# A nanobody against the response regulator DivK

The target was the polar-differentiation response regulator DivK from Bacteroidota, or possibly one domain of it.

Target sequence: MEYNWSEKNILIAEDVDVNYRFLEKILQDTGANILRVMDGKEAVDFCKKHDEVDLVLMDIQMPGMDGFEASKAIKSIRHDLPIIAQTAHAIEGGREKGLESGCDEYIVKPININKMYATIDKYFSPVA

Starting nanobody, numbered sequentially along its chain: QVQLAESGGGLVQAGGSLRLSCAASGRTFRIVGQGWFRQAPGKERDFVAGIIVDDGDTYYADSVKGRFTITRDNYKNTLYLQMDSLKPEDTAVYYCKGMVFDPKRKIISDVWGQGTLVTVSS

Predicted complex (target, then binder):
Amino acid sequence: MEYNWSEKNILIAEDVDVNYRFLEKILQDTGANILRVMDGKEAVDFCKKHDEVDLVLMDIQMPGMDGFEASKAIKSIRHDLPIIAQTAHAIEGGREKGLESGCDEYIVKPININKMYATIDKYFSPVA
Amino acid sequence: QVQLAESGGGLVQAGGSLRLSCAASGRTFRIVGQGWFRQAPGKERDFVAGIIVDDGDTYYADSVKGRFTITRDNYKNTLYLQMDSLKPEDTAVYYCKGMVFDPKRKIISDVWGQGTLVTVSS
């Protein structure tokens, strides 16, 4: 794998352990430090306390979860913190909902691993 | 390409037991993880139990810990859920989910079964 994110901290908001473990395994070869919370409220609280978070992967499909509201709350505290949403389907009115949610990118399942890496790397590498 | 088929649902008295099966069929993709989810009428689909195929690690929702046991027969490509000490609150349609890896395309997809109804009477 060509990515080296050993100085980066990625926060994953994911309540299902099996899903989290696969995301962790997918990112393992990059050297990134992986941090986990289990819902949107925990994600907001974590970002309030921890300025070392470099990027958030937010699972929008968590039950009882207001991931879009959590993303807006995080952006109100950390305007420049990248938030990548994971969703089961293309977002209807996606441009408009994206602007309101505060998410910077969307990854639509099924997850293409190489595309996920490239999406994250946009925020970890300066544009040339 | 991967198909999942649940069986073993039915009606059972509170305190009883059921064993659900989820048989996987189809071509050549790798199932890398599986789980059980349930959906009660008017509610969202909730996680019940999961298993990582490669290392066998298992995970359970708090509401079923100690009562439900997930296992997998890797040779038969079959997932099981042993449900003991059943409560009326466990009444739901139970769904098998597979996380399927396509190594050629580097894609991870979710595949769902059709569901099997479990009814727990008081």

The site combined helical residues of DivK, including Asp17, Val18, Arg21, Phe22 and Lys25, with a loop containing Pro110 to Asn112. At the start, the nanobody's CDR2 faced Arg21, CDR1 touched Phe22, and CDR3 ran along the loop. Every structure and binding effect here came from a computational prediction, not a measurement.

Each round made substitutions in the template, the best design so far, and was compared with it. Substituted residues always belong to the nanobody.

## 1. Positions 59 and 108

Tyr59 to Phe in CDR2, with Ile108 to Ala in CDR3, greatly improved predicted binding, and this became the template. Phe59 still lay against DivK's Asp17 and Arg21, but lost Val18 and the hydrogen bond to Arg21. Ala108 kept the backbone hydrogen bond to target Ile111 and the contacts with Ile26 and Ile113, and added Phe22. A smaller side chain may have let CDR3 settle closer, though neither substitution was tested alone.

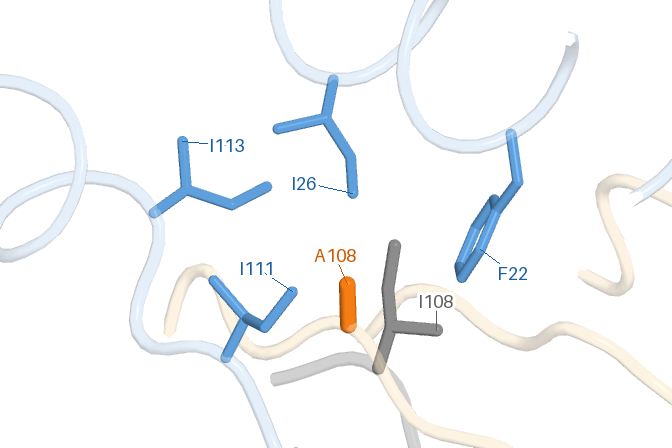
Ile108 to Ala beside DivK's Phe22, Ile26, Ile111 and Ile113, with the old side chain gray, the new one orange and target residues blue. Dashes in these pictures mark polar contacts in a single prediction; only those that persist from model to model count as bonds in the text.

## 2. Positions 52 and 59

Ile52 to Val and Phe59 to Tyr, both in CDR2, reduced predicted affinity, so the template stayed. Tyrosine regained its hydrogen bond to target Arg21, but the shorter valine no longer reached Val18. The nanobody's Met99 also left Val18, so thinner hydrophobic cover there may have been the cost.

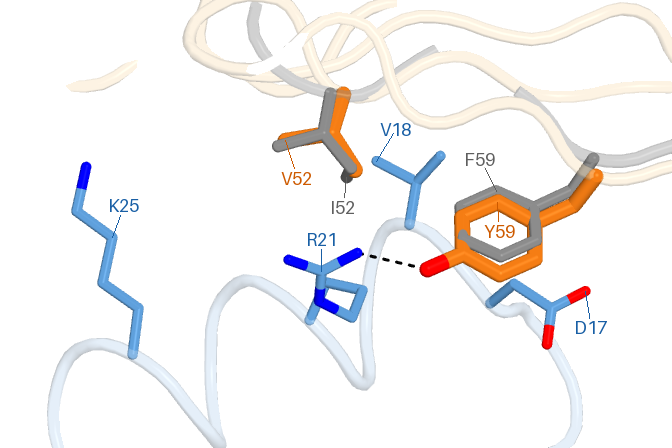
Ile52 to Val and Phe59 to Tyr near target Asp17, Val18, Arg21 and Lys25.

## 3. Positions 51 and 109

Ile51 to Ser in CDR2, with Ser109 to Met in CDR3, scored below the template and was dropped. Position 51 only grazed target Val18 either way, and position 109 stayed against Pro110. The contacts did not explain the decline.

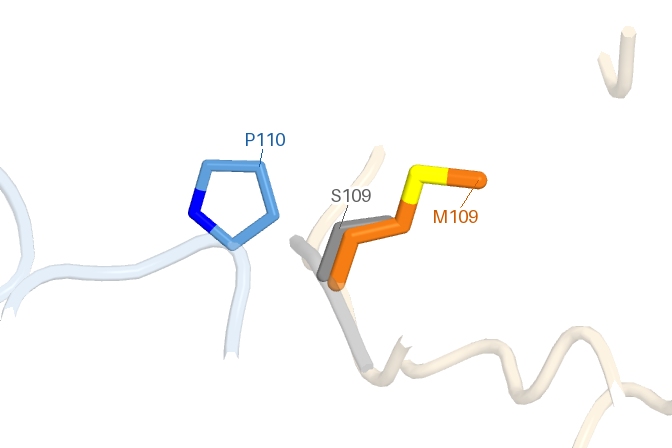
Ser109 to Met beside target Pro110.

## 4. Positions 50 and 59

Gly50 to Ile and Phe59 to Pro, both in CDR2, were predicted to destabilize the complex severely and were discarded. The model could not place the nanobody reliably. Gly50 had sat just at the edge of target Val18, perhaps with no room for a side chain, while proline removed the ring against Asp17 and Arg21 and could have distorted the strand.

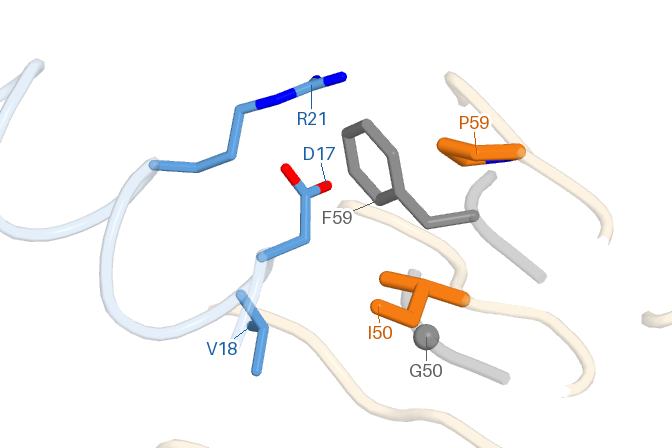
Gly50 to Ile and Phe59 to Pro near target Asp17, Val18 and Arg21.

## 5. Positions 107 and 109

With Ile107 to Val and Ser109 to Val in CDR3, predicted affinity fell sharply, and the template held. The original residues had touched target Asn112 and Pro110, respectively. No dependable complex emerged, so why such modest changes cost so much remained unclear.

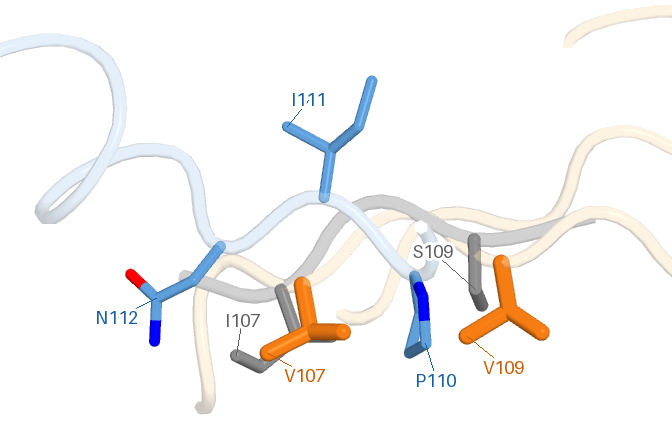
Ile107 to Val and Ser109 to Val along target Pro110, Ile111 and Asn112.

## 6. Positions 52 and 57

Ile52 to Thr and Asp57 to Leu in CDR2 scored far below the template and were rejected. Threonine kept target Arg21 but lost Val18. Leucine could not replace the aspartate's salt bridge and hardly reached Arg21. Hydrophobic packing and charge pairing had both been given up, and either could have mattered.

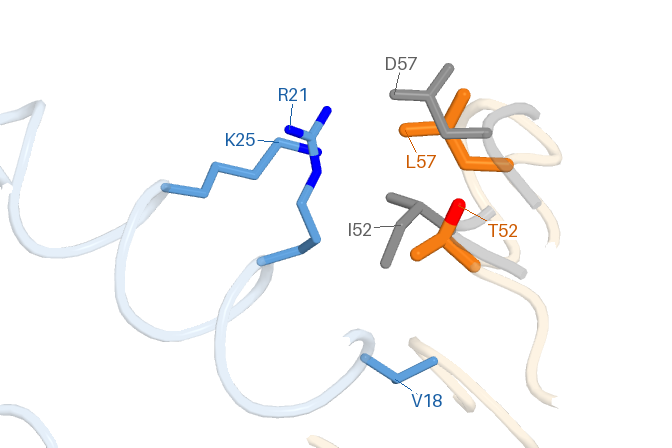
Ile52 to Thr and Asp57 to Leu near target Val18, Arg21 and Lys25.

## 7. Positions 57 and 59

Predicted affinity decreased with Asp57 to Phe and Phe59 to Arg, and neither was kept. Phe57 rested on target Asp17 and Arg21, without the salt bridge. Arg59 formed a new one with Asp17, but also approached target Arg36, where repulsion may have offset the gain.

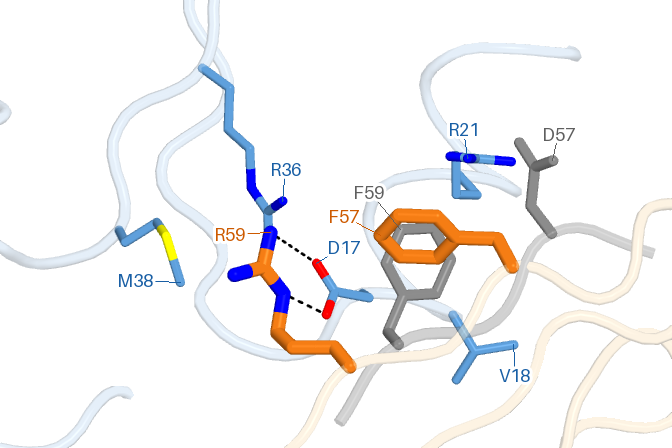
Asp57 to Phe and Phe59 to Arg near target Asp17, Arg21 and Arg36.

## 8. Positions 32 and 99

Val32 to Phe in CDR1, with Met99 to Leu in CDR3, was predicted to stabilize the complex and gave the new template. Phe32 kept valine's contacts with target Phe22 and Lys25 and extended to Arg21. Leu99 covered Val18 and Phe22 as methionine had, and the nanobody's Phe101 now joined them on Phe22. Fuller packing around that ring plausibly outweighed the losses, which included a salt bridge from the nanobody's Asp54 to Lys25.

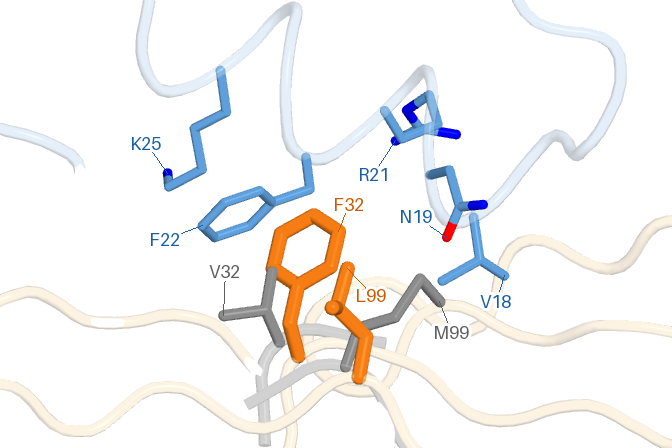
Val32 to Phe and Met99 to Leu near target Val18, Arg21, Phe22 and Lys25.

## 9. Positions 52 and 105

Ile52 to Val, with Arg105 to Thr in CDR3, left predicted binding essentially unchanged, and the template remained. Valine again lost target Val18, a loss this background seemed to tolerate. Arg105 had made no lasting contact, and threonine merely brushed Asn112.

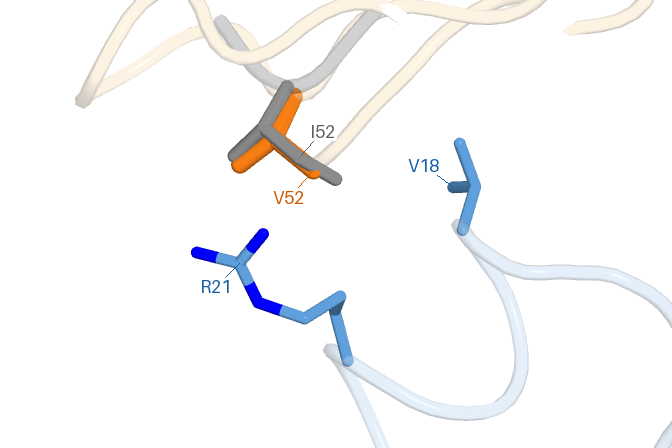
Ile52 to Val beside target Val18 and Arg21.

## 10. Positions 33 and 59

Gly33 to Leu in CDR1, with Phe59 to Pro, greatly reduced predicted binding and was set aside. No credible binding arrangement was found. Like Gly50, Gly33 bordered target Val18 and may have lacked room, but proline was present both times and could itself have been responsible.

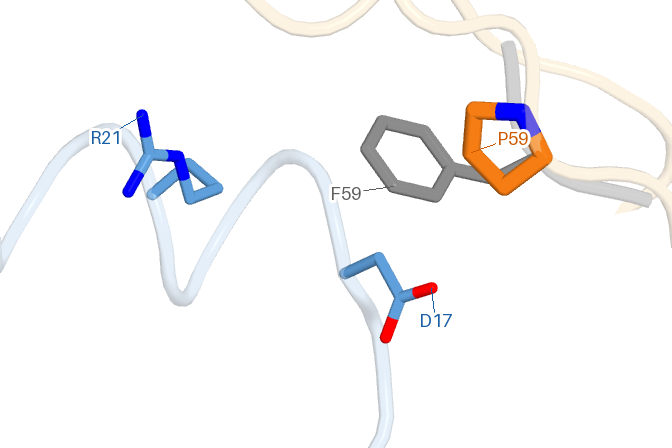
Phe59 to Pro near target Asp17 and Arg21.

## 11. Positions 32 and 59

Phe32 to Met and Phe59 to Val scored far below the template, which was retained. The nanobody's placement became uncertain. Both rings were gone, one from target Arg21, Phe22 and Lys25, the other from Asp17. Flexible methionine and short valine may have replaced those flat surfaces poorly.

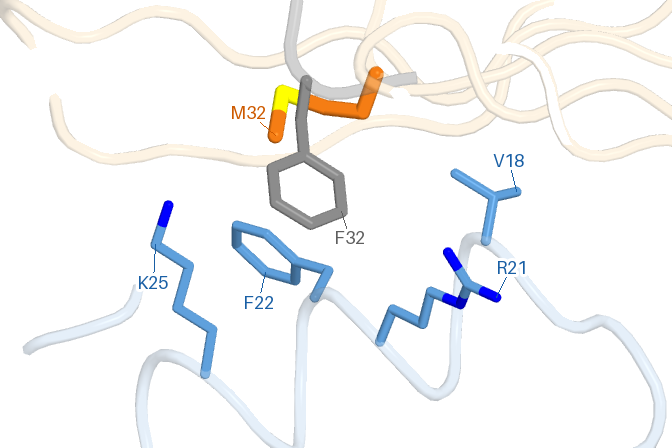
Phe32 to Met near target Val18, Arg21, Phe22 and Lys25.

## 12. Positions 32 and 50

Predicted affinity fell steeply with Phe32 to Met and Gly50 to Tyr, and the pair was dropped. Again there was no trustworthy complex to inspect. Tyrosine may have crowded target Val18, although the loss of the ring on Phe22 could also have contributed.

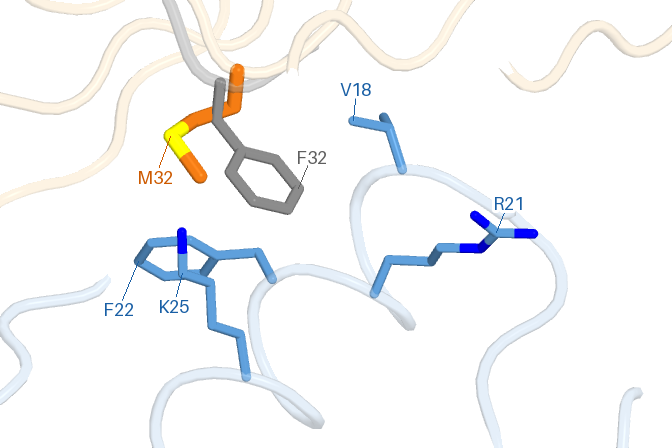
Phe32 to Met near target Val18, Arg21, Phe22 and Lys25.

## 13. Positions 52 and 110

Ile52 to Glu, with Asp110 to Gln in CDR3, was predicted to destabilize the complex strongly and was not adopted. Glu52 gained a salt bridge to target Arg21 but lost Val18. Position 110 stayed peripheral, shifting from target Asn19 toward Lys109. A charge beside hydrophobic Val18, near the nanobody's Asp55 and Asp57, may have cost more than the bridge returned.

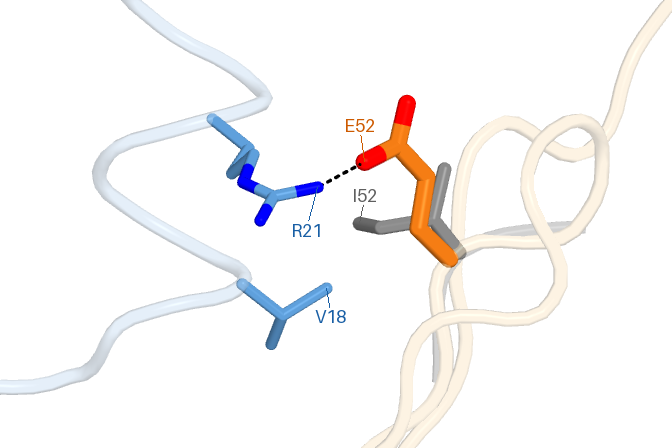
Ile52 to Glu beside target Val18 and Arg21.

## 14. Positions 99 and 108

Leu99 to Gly and Ala108 to Val in CDR3 caused a large decrease in predicted affinity, so the template stood. Glycine gave up target Val18 and Phe22, probably leaving a gap in the hydrophobic center. Val108 kept the backbone bond to Ile111 but exchanged Phe22 for Ile113.

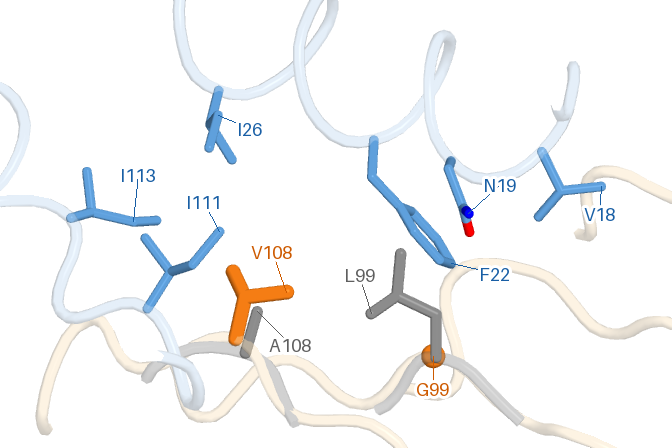
Leu99 to Gly and Ala108 to Val near target Val18, Phe22, Ile111 and Ile113.

## 15. Positions 52 and 109

Ile52 to Lys and Ser109 to Met sharply reduced predicted binding and were rejected. The model found no convincing fit. Lysine would have put a positive charge where isoleucine had covered target Val18 and Arg21, a likely mismatch with both. Met109, near target Pro110, could have shared the blame.

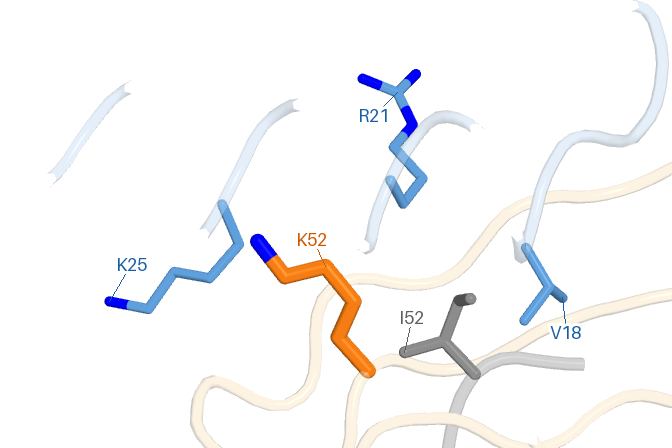
Ile52 to Lys near target Val18, Arg21 and Lys25.

## 16. Positions 59 and 108

Phe59 to Asn with Ala108 to Val scored below the template and was not carried forward. Asn59 still touched target Asp17, while Val108 kept Phe22 and the backbone bond and added packing on Ile111. The contacts offered no clear reason, but the milder decline suggested that Gly99 had contributed in round 14.

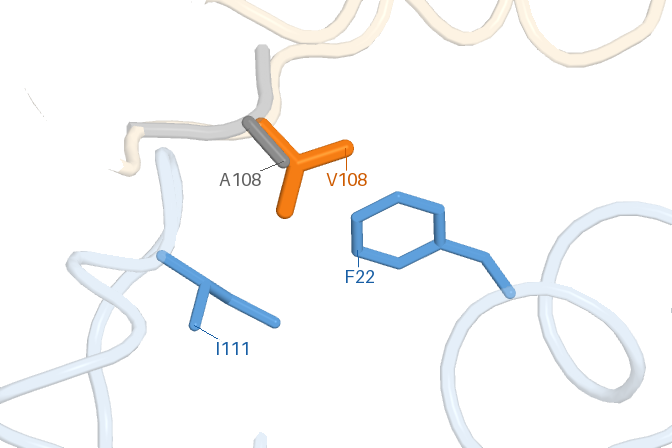
Ala108 to Val beside target Phe22 and Ile111.

## 17. Positions 52 and 59

Ile52 to Val and Phe59 to Tyr, the pair from round 2, left predicted affinity about level, and the template was kept. Valine lost target Val18, while tyrosine both packed against Arg21 and hydrogen-bonded to it. Phe32 and Leu99, absent in round 2, may have made the interface more forgiving.

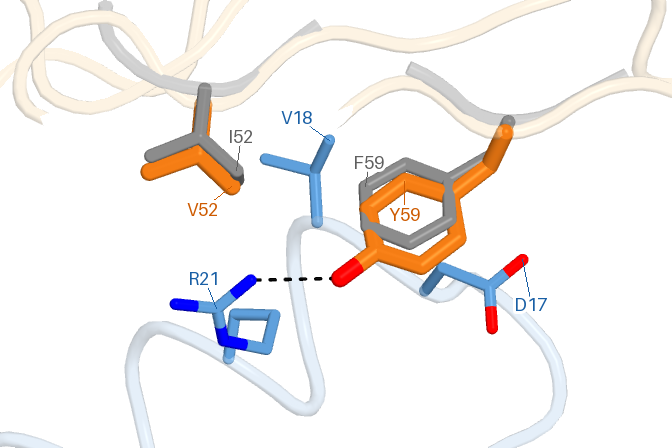
Ile52 to Val and Phe59 to Tyr near target Asp17, Val18 and Arg21.

## 18. Positions 59 and 107

Predicted affinity fell a long way with Phe59 to His and Ile107 to His, and both were discarded. His59 stayed on target Asp17. His107 gained a hydrogen bond to Asn112 but lost Pro110, perhaps a poor exchange for nonpolar packing.

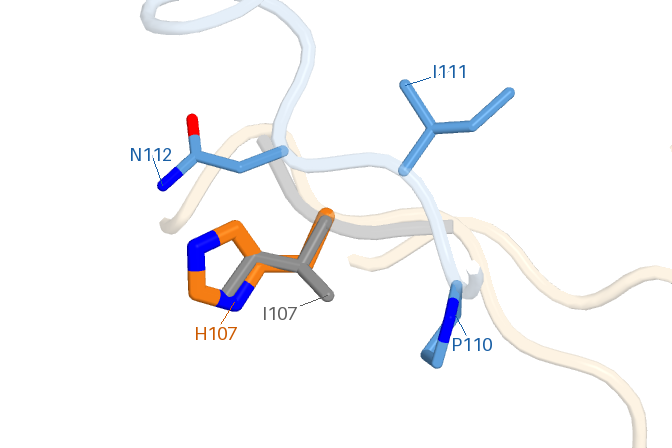
Ile107 to His along target Pro110, Ile111 and Asn112.

## What DivK asked of a binder

The best design came from round 8 and carried Val32 to Phe, Tyr59 to Phe, Met99 to Leu and Ile108 to Ala. Its interface was modelled with confidence, and its predicted binding was far better than at the start.

Final sequence: QVQLAESGGGLVQAGGSLRLSCAASGRTFRIFGQGWFRQAPGKERDFVAGIIVDDGDTFYADSVKGRFTITRDNYKNTLYLQMDSLKPEDTAVYYCKGLVFDPKRKIASDVWGQGTLVTVSS

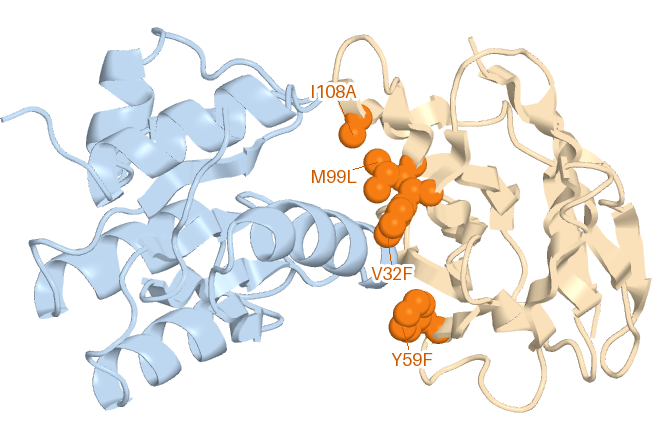
The final complex, with DivK pale blue, the nanobody pale orange and side chains that differ from the start as orange spheres.

Because substitutions came in pairs, preferences at single positions remained inferences. The predictions favored hydrophobic cover over DivK's Val18 and Phe22, supplied by the nanobody's Phe32, Leu99, Phe101 and a small Ala108. Around target Arg21, they favored Ile or, in the later template, Val at 52, acidic residues at 55 and 57, and Phe or Tyr at 59, against Asp17. Along the target loop, the favored design held Ile107 on Pro110 and Asn112, with backbone hydrogen bonds from Ala108 to Ile111 and Lys106 to Ile113.

The predictions disfavored designs with bulk at Gly33 or Gly50, polar or charged residues at 52, proline at 59, or glycine at 99, and those replacing Phe32, Asp57, Ile107 or Ser109. Above all, they argued against trading hydrophobic packing for a new salt bridge or hydrogen bond.